Target, a bacterial cyclic nucleotide-binding domain-containing protein: MTDYAKYARYAEKIPLFNGLTPEEVEDIIKKGKVVFFRKGETVFHEGMLGTNLFIVLSGKIGIFKKDQLIAKCHIGDTFGEMAVLNKKPRTATATALEESRLLCLSEREINEIMEKKVAIKLLLNAIHVLSERLENSNQRNFEMKRLLEKLNIPLPQKLSKQQEKTED

Starting design, an 87-residue minibinder: SKEEFKEILKKAAKALKKIAKKSEDVDDSDSDIVKILAKAATYLAYSSSDEDLKKAMKDLKRVMKNTNNPQIIFVAVLLLRFLKKLL

Here is the predicted structure of the unmutated complex.
């Protein structure tokens, strides 16, 4: 029963798992492996072969291409999926920006999850997360536009794209 | 059931189309990408031809290579897995 409270908390706090039962969350977590990374530790390097997808359970991961930060992954975000889908080397380096816990899932484990009724809940949750993240980005771009207009400063042509790259 | 699954996919496609419309005013590239996701969900929901399903898979793979948005990539991953099961 102590494990029930843990998985209920995951369902509440991790947007991808929102609305899943504690039993459904437990099933997903136990199919994979929870791995820990300290600040500055590398999850995988660009060019490495790998078959695992990662979900952020806690902490924050930086995604780097050619040593340049191109994205951040927060709680509930996923990364590393390109290698799983395309059987190609990692397209970026993933490094922990702070102490992090990650759920690690192989292609086989993802496919097993996709055979279950929970898969469609995950799709709807992933779409909801996408909606919320895009709306938040749009709201910040709208607020920046209004601020720049009040200050009589010309707007950058690609404010929304610059916002997306720095916000994660 | 198969009927229930398809009704949920119709909801997913509708949600993605709505997201794409909301994004048009701010970022055309994200809107165009989300439209590709919506089209893939539509093909899944309405049992489109194998040719359409294969094209949707190719388009989703191209989406994942041309964006750094982890939420877009993950929706594409899930849609690809559903498409692969039909083919």
């Amino acid at each position: 029963m102590t494990d029930y409270a843990k998985y209920a908390r995951y369902a509440e706090k991790i947007p991808l798992f929102n609305g899943l039962t504690p039993e459904e969350v437990e099933d997903i977590i136990k199919k994979g492996k929870v791995v820990f990374f300290r600040k500055g530790e590398t999850v995988f390097h660009e060019g490495m072969l790998g078959t695992n997808l990662f979900i952020v359970l806690s902490g924050k991961i930086g995604i780097f291409k050619k040593d340049q930060l191109i994205a951040k992954c927060h709680i509930g975000d996923t990364f590393g999926e390109m290698a799983v889908l395309n059987k190609k080397p990692r397209t970026a380096t993933a490094t922990a920006l702070e102490e992090s816990r990650l759920l690690c899932l192989s292609e086989r484990e993802i496919n097993e999850i996709m055979e279950k009724k929970v898969a469609i809940k995950l799709l709807l949750n992933a779409i909801h997360v996408l909606s919320e993240r895009l709306e938040n980005s749009n709201q910040r771009n709208f607020e920046m536009k209004r601020l720049l207009e009040k200050l009589n400063i010309p707007l950058p042509q690609k404010l929304s794209k610059q916002q997306e790259k720095t916000e994660d | 059931s198969k009927e229930e699954f398809k009704e949920i996919l119709k909801k997913a496609a509708k949600a993605l189309k709505k997201i794409a419309k909301k994004s048009e005013d701010v970022d055309d590239s994200d809107s165009d990408i989300v439209k590709i996701l919506a089209k893939a969900a539509t093909y899944l929901a309405y049992s489109s031809s194998d040719e359409d399903l294969k094209k949707a898979m190719k388009d989703l793979k191209r989406v994942m290579k041309n964006t750094n948005n982890p939420q877009i990539i993950f929706v594409a991953v899930l849609l690809l897995r559903f498409l692969k099961k039909l083919l």

The site centres on a largely hydrophobic helical surface that includes target Met114, Ile120, Leu123, Ile127 and Leu130, bordered by the charged target residues Asp77, Glu81, Glu107 and Arg133. The binder meets it mainly with helix 4, supported by helices 1 and 3.

All structures and outcomes here are computed rather than measured, so even plausible effects remain predictions. Each step makes two mutations in the binder and is compared with the best design so far.

## Step 1: positions 15 and 69

Q: Ala15 in helix 1 grazes target Ile127, and loop residue Asn69 brushes target Leu130 and Leu134. Does predicted binding rise after Ala15 to Gly and Asn69 to Gln?

A: No, it falls sharply, and the starting design stays. The variant cannot be placed reliably on the target, so its contacts are unknown. Glycine may destabilize helix 1.

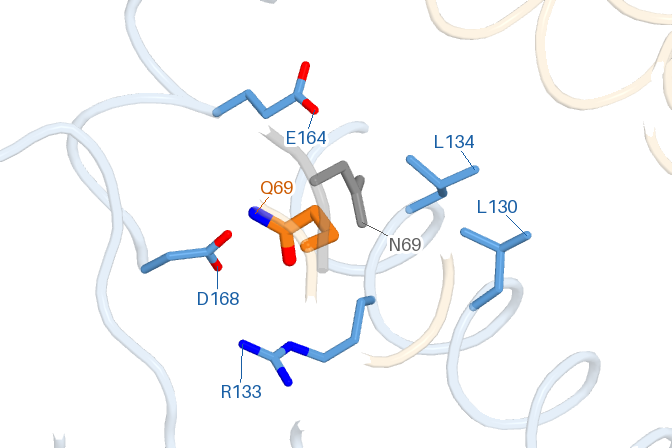
Asn69 to Gln, laid onto the earlier design's pose near target Leu130 and Leu134, with the old side chain gray, the new one orange and target residues blue. Each close-up shows one of several predicted models, with close polar atoms joined by dashes; the description keeps to bonds found in a majority of the models.

## Step 2: positions 64 and 70

Q: Met64 in helix 3 rests on target Met82 and Leu85, while Pro70 in helix 4 skims target Cys73, Thr78 and Glu81. With Met64 to Val and Pro70 to Val, does modelled binding drop?

A: No, it climbs, and both mutations carry forward. Val64 keeps the same partners, and Val70 settles against target Cys73 and Asp77. That closer fit may explain the gain, though either mutation could contribute.

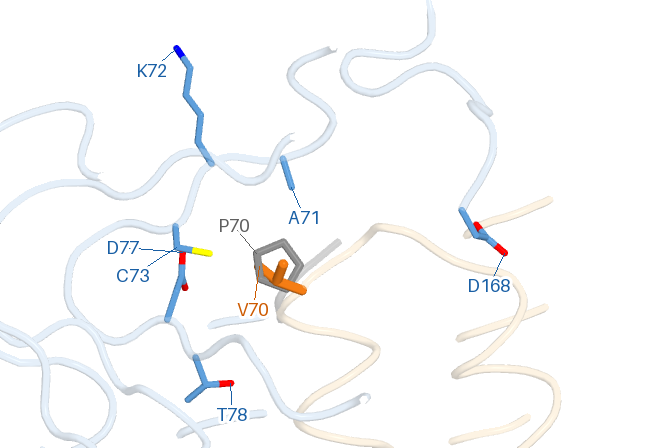
Pro70 to Val beside target Cys73, Asp77 and Thr78.

## Step 3: positions 19 and 82

Q: Ile19 in helix 1 meets target Ser131, and Phe82 in helix 4 nestles among target Met114, Ala119, Ile120 and Leu123. Are Ile19 to Leu and Phe82 to Ile a help, a hindrance or neither?

A: A large predicted hindrance, so both are dropped. Leu19 adds target Leu130 and Leu134, but Ile82 keeps only target Met114. Isoleucine probably cannot fill the ring's space.

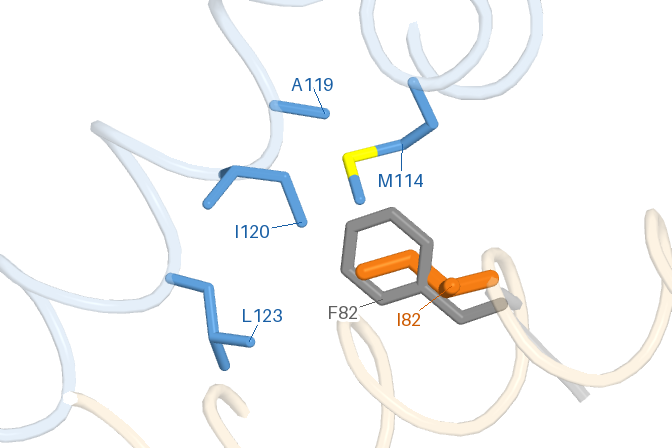
Phe82 to Ile with target Met114, Ala119, Ile120 and Leu123.

## Step 4: positions 16 and 64

Q: Binder Leu16 in helix 1 lies against target Ile127, and Val64 against target Met82 and Leu85. What are Leu16 to Ser and Val64 to Leu likely to do to binding?

A: They are predicted to diminish it greatly, and neither is kept. No dependable bound arrangement emerges. Small, polar serine may remove hydrophobic support, though the effect of Leu64 cannot be separated.

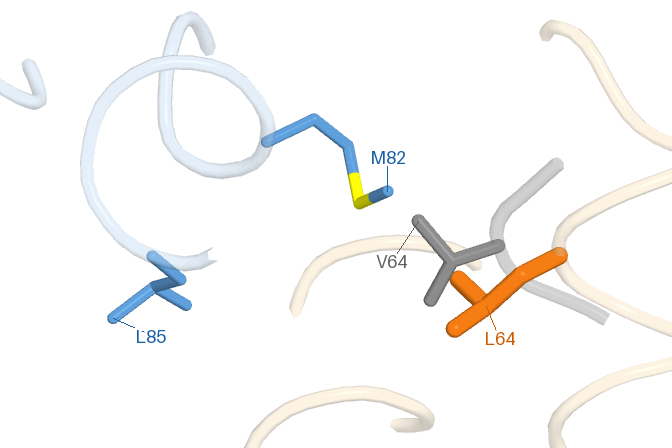
Val64 to Leu near target Met82 and Leu85.

## Step 5: positions 70 and 71

Q: Val70 contacts target Cys73 and Asp77. Neighbouring Gln71 hydrogen-bonds to target Asp77 and touches target Leu130 and Arg133. With Val70 to Arg and Gln71 to Asp, is the design expected to keep, gain or lose binding?

A: To lose it in part, so the pair is discarded. Arg70 hydrogen-bonds to the backbone of target Lys72, and Asp71 forms a salt bridge with target Arg133. However, Asp71 also puts negative charge beside target Asp77, plausibly trading a hydrogen bond for repulsion.

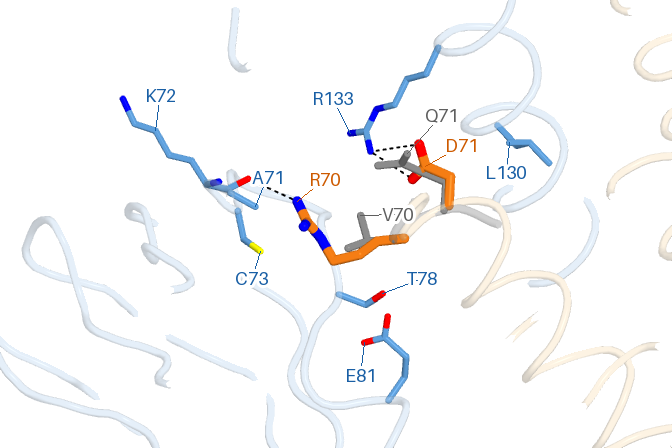
Val70 to Arg and Gln71 to Asp near target Lys72, Cys73 and Arg133.

## Step 6: positions 74 and 81

Q: In helix 4, Phe74 touches target Leu16, Thr78 and Ala126. Arg81 pairs with target Glu107, hydrogen-bonds to target Asn111 and leans on target Met114. Do Phe74 to Met and Arg81 to His help or harm?

A: They harm predicted binding and are dropped. Met74 loses target Ala126. His81 touches target Ile110 and Met114 but gives up both polar links, while binder Lys84 takes over the salt bridge. Either mutation could be responsible.

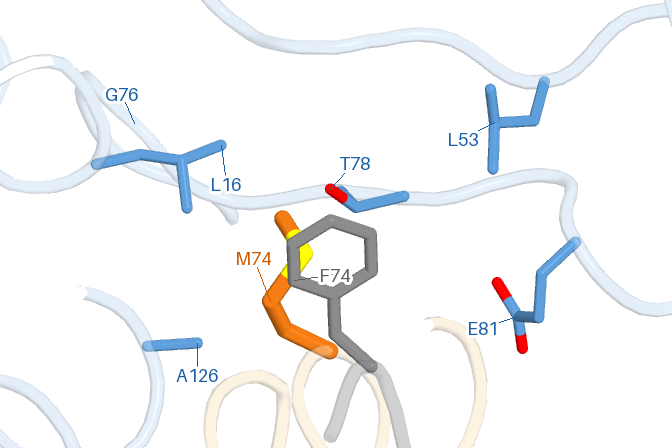
Phe74 to Met among target Leu16, Thr78 and Ala126.

## Step 7: positions 68 and 81

Q: Loop residue Asn68 grazes target Ile70 and Ala71, and Arg81 engages target Glu107, Asn111 and Met114. Does computed binding rise after Asn68 to Arg and Arg81 to Gln?

A: No, it falls steeply, and neither stays. Arg68 rests on target Ile70, but Gln81 retains only target Met114. Losing the polar links without added packing at position 81 may be the cost.

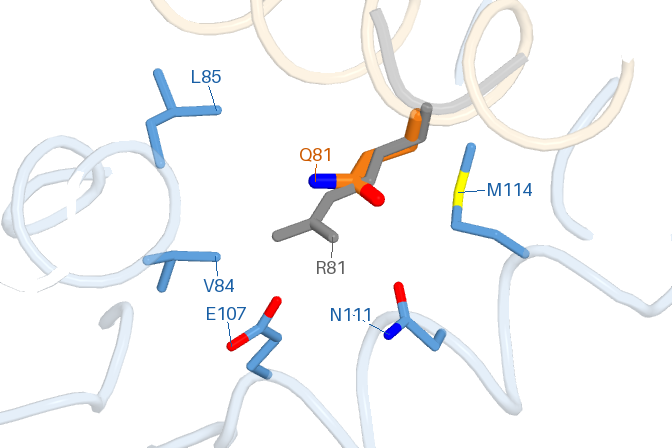
Arg81 to Gln near target Glu107, Asn111 and Met114.

## Step 8: positions 64 and 70

Q: Val64 sits on target Met82 and Leu85, and Val70 on target Cys73 and Asp77. With Val64 to Trp and Val70 to Asp, does predicted binding drop?

A: Yes, it drops, so both valines remain. Trp64 adds target Asn86, while Asp70 shifts to target Phe79 and Glu81. Repulsion from that glutamate is a possible cause, as is tryptophan's bulk.

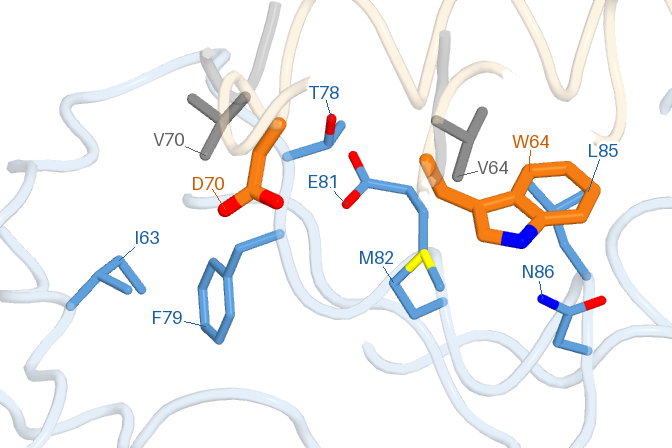
Val64 to Trp and Val70 to Asp with target Phe79, Glu81, Met82 and Leu85.

## Step 9: positions 70 and 82

Q: Val70 meets target Cys73 and Asp77, and Phe82 spans target Met114, Ala119, Ile120 and Leu123. What is the verdict on Val70 to Ala with Phe82 to Ile?

A: A major hindrance to modelled binding, and neither is kept. Ala70 only brushes target Thr78 and Phe79, and Ile82 again holds just target Met114. Two large losses sharing Ile82 suggest that the ring matters.

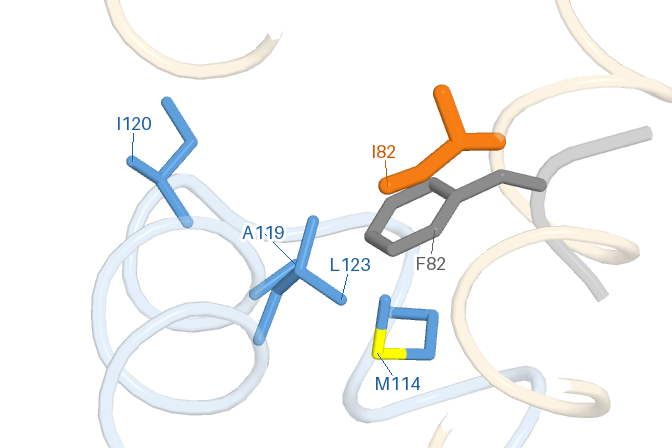
Phe82 to Ile beside target Met114, Ala119, Ile120 and Leu123.

## Step 10: positions 16 and 75

Q: Binder Leu16 touches target Ile127, and Val75 in helix 4 touches target Ala126 and Ile127. What is the likely effect of Leu16 to Met and Val75 to Thr?

A: Much weaker predicted binding, so both are dropped. The variant's placement is too uncertain to read contacts from. Threonine resembles valine in shape, but its hydroxyl may suit this nonpolar patch poorly.

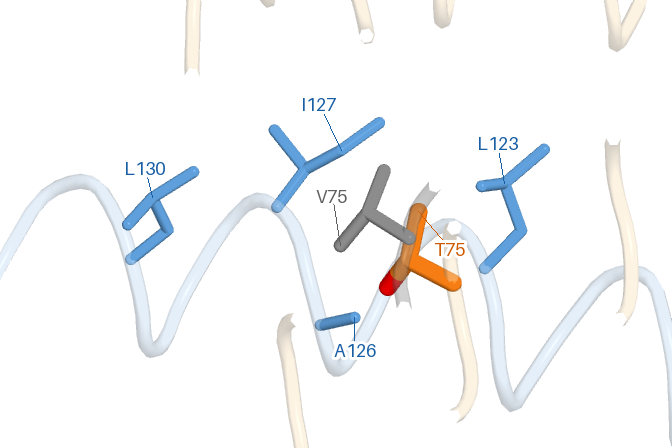
Val75 to Thr near target Leu123, Ala126, Ile127 and Leu130.

## Step 11: positions 5 and 71

Q: Phe5 in helix 1 covers target Ile120, and Gln71 hydrogen-bonds to target Asp77. Should Phe5 to Ala with Gln71 to Asp keep, gain or lose binding?

A: A loss is expected, and the pair is set aside. Ala5 scarcely reaches target Ile120, and Asp71 exchanges its hydrogen bond for a salt bridge to target Arg133. The bridge apparently does not repay what is lost.

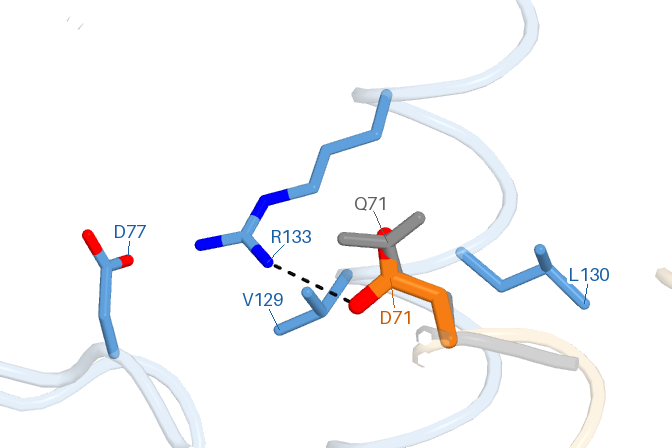
Gln71 to Asp with target Asp77, Leu130 and Arg133.

## Step 12: positions 19 and 42

Q: Ile19 touches target Ser131, while Thr42 in helix 2 has no lasting target contact. Do Ile19 to Leu and Thr42 to Ile help or harm?

A: They harm predicted binding greatly and are discarded. Leu19 again adds target Leu130 and Leu134, Ile42 stays off the interface, and binder Leu9 loses target Ile120. These contacts do not explain so large a fall.

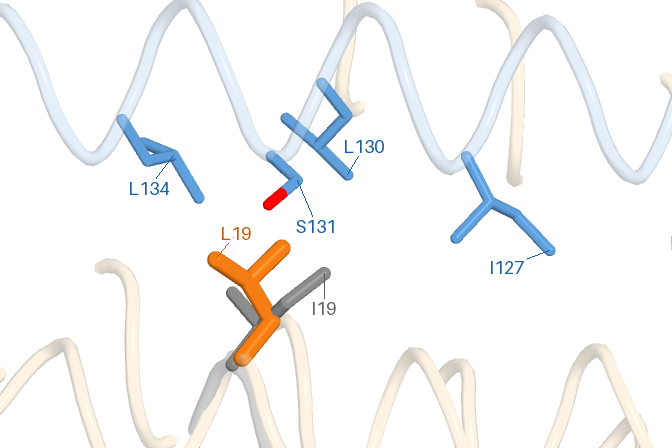
Ile19 to Leu near target Leu130, Ser131 and Leu134.

## Step 13: positions 2 and 81

Q: Lys2 in helix 1 has no consistent target partner, while Arg81 engages target Glu107, Asn111 and Met114. Does predicted binding rise after Lys2 to Glu and Arg81 to Phe?

A: Yes, it rises, making this the best design so far. Phe81 lies against target Ile110, Asn111 and Met114, and binder Lys84 takes up the salt bridge to target Glu107. The His81 variant has that bridge too, so phenylalanine's larger, more hydrophobic ring may be the difference, although Glu2 could contribute.

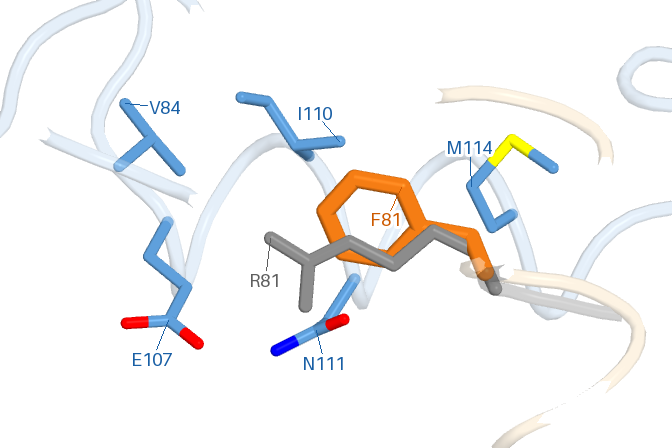
Arg81 to Phe among target Glu107, Ile110, Asn111 and Met114.

## Step 14: positions 68 and 85

Q: Asn68 now rests on target Ile70. Lys85 in helix 4 hydrogen-bonds to the backbone of target Met114 and touches target Glu115. With Asn68 to Lys and Lys85 to Arg, does computed binding drop?

A: Yes, it drops, and neither carries forward. Lys68 makes no stable contact, and Arg85 keeps the hydrogen bond but leaves target Glu115. Reduced packing at the edges may account for this.

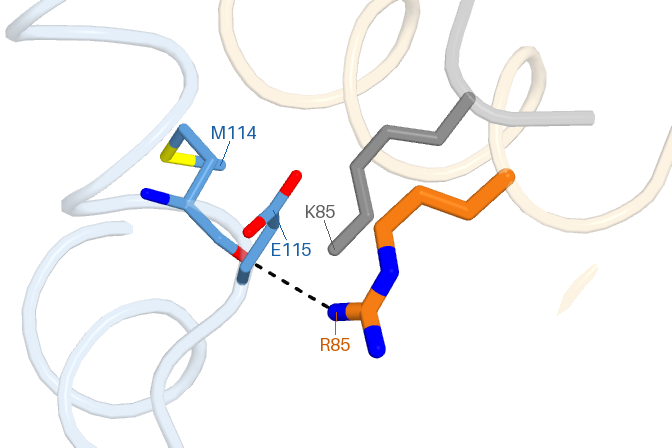
Lys85 to Arg beside target Met114 and Glu115.

## Step 15: positions 19 and 71

Q: Ile19 meets target Ser131, and Gln71 hydrogen-bonds to target Asp77. Are Ile19 to Leu and Gln71 to Asp a help, a hindrance or neither?

A: A predicted hindrance, so both are dropped. Leu19 adds target Leu130 and Leu134, and Asp71 pairs with target Arg133. Repulsion from target Asp77 may outweigh these additions, though Leu19 also features in earlier losses.

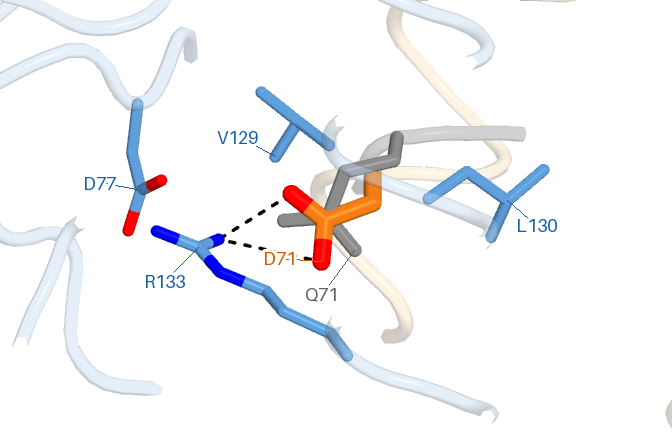
Gln71 to Asp near target Asp77, Leu130 and Arg133.

## Step 16: positions 71 and 73

Q: Gln71 bonds with target Asp77, and Ile73 in helix 4 leans on target Glu81. What are Gln71 to Asp and Ile73 to Ala likely to do?

A: They diminish modelled binding and are not kept. Asp71 again sits between attraction to target Arg133 and repulsion from target Asp77, while Ala73 hardly reaches target Glu81. Both changes may cost something.

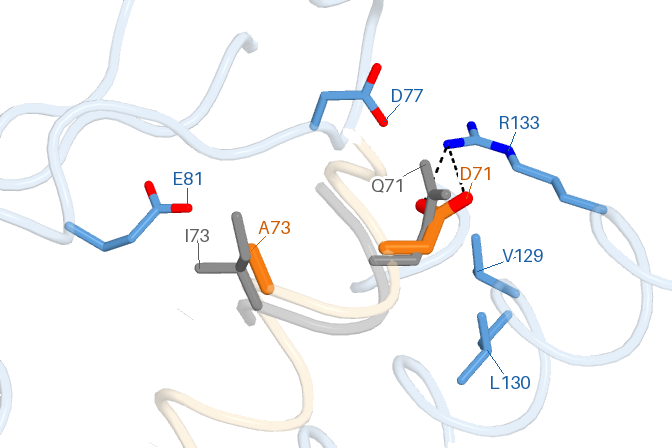
Gln71 to Asp and Ile73 to Ala with target Asp77, Glu81 and Arg133.

## Step 17: positions 70 and 83

Q: Val70 contacts target Asp77, while Leu83 in helix 4 has no regular target partner. Is Val70 to Pro with Leu83 to Val expected to keep, gain or lose binding?

A: To lose a great deal, so neither stays. Pro70 only skims target Asp77 and Thr78, and Val83 remains off the interface. This fits a preference for Val70, but valine at 83 might also weaken the helix or the binder's core.

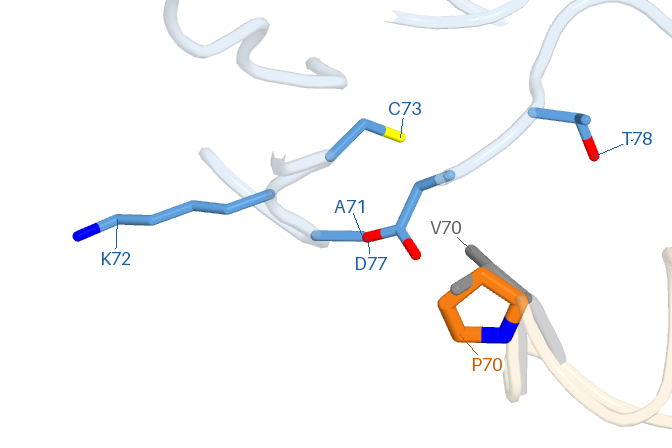
Val70 to Pro beside target Cys73, Asp77 and Thr78.

## Step 18: positions 71 and 85

Q: Gln71 hydrogen-bonds to target Asp77, and Lys85 engages target Glu115 and the backbone of target Met114. Do Gln71 to Asp and Lys85 to Arg help or harm?

A: They harm predicted binding and are dropped. Arg85 preserves both contacts, while Asp71 again bridges to target Arg133 close to target Asp77. Every variant carrying Asp71 loses ground, which implicates it, although it is never tested alone.

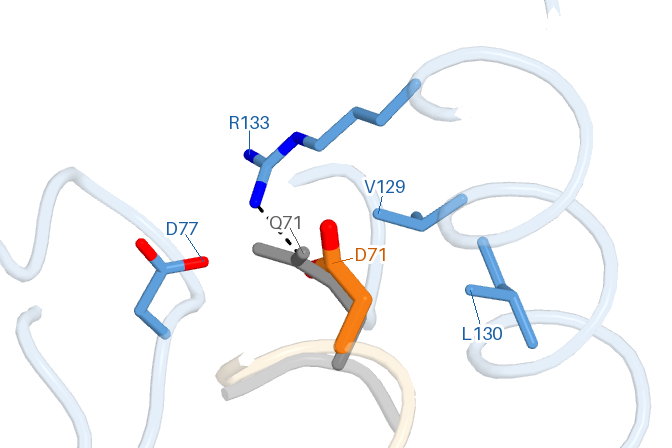
Gln71 to Asp among target Asp77, Val129, Leu130 and Arg133.

## The final design and what the target wants

The overall best design comes from step 13. It carries Lys2 to Glu, Met64 to Val, Pro70 to Val and Arg81 to Phe, has a confidently modelled interface, and is predicted to bind better than the start.

Final design: SEEEFKEILKKAAKALKKIAKKSEDVDDSDSDIVKILAKAATYLAYSSSDEDLKKAMKDLKRVVKNTNNVQIIFVAVLLLFFLKKLL

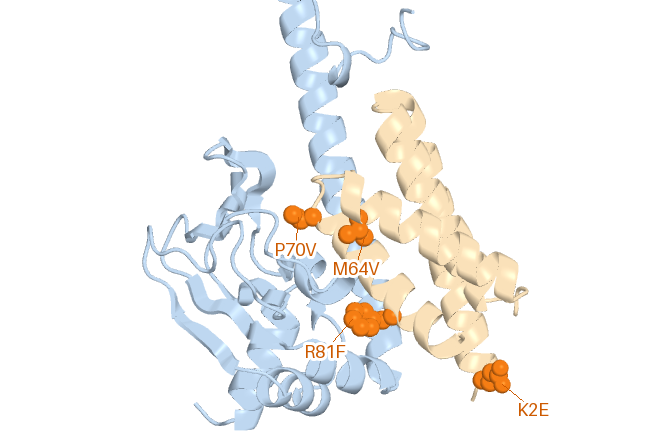
The final complex, with the target pale blue, the binder pale orange and side chains that differ from the start as orange spheres.

The predictions favor a continuous hydrophobic face on binder helix 4. Phe74, Val75, Leu78, Leu79, Phe81 and Phe82 cover the surface around target Met114, Leu123 and Ala126, while binder Phe5, Ile8, Leu9 and Leu16 extend that cover over target Ile120 and Ile127. Large nonpolar rings appear to suit positions 81 and 82, and compact valines positions 64 and 70. At the rim, the favored design has neutral Gln71 bonding to target Asp77, Lys84 pairing with target Glu107, and Lys85 reaching the backbone of target Met114.

Because the mutations come in pairs, single-position lessons are inferences. The predictions argue against shrinking Phe82, placing polar groups at binder positions 16 or 75, and putting acids at 70 or 71 near target Asp77 and Glu81. They also counsel care with residues that may support the binder's fold, such as Ala15, Thr42 and Leu83. Extra contacts alone, like those of Leu19 or Asp71, do not ensure stronger predicted binding.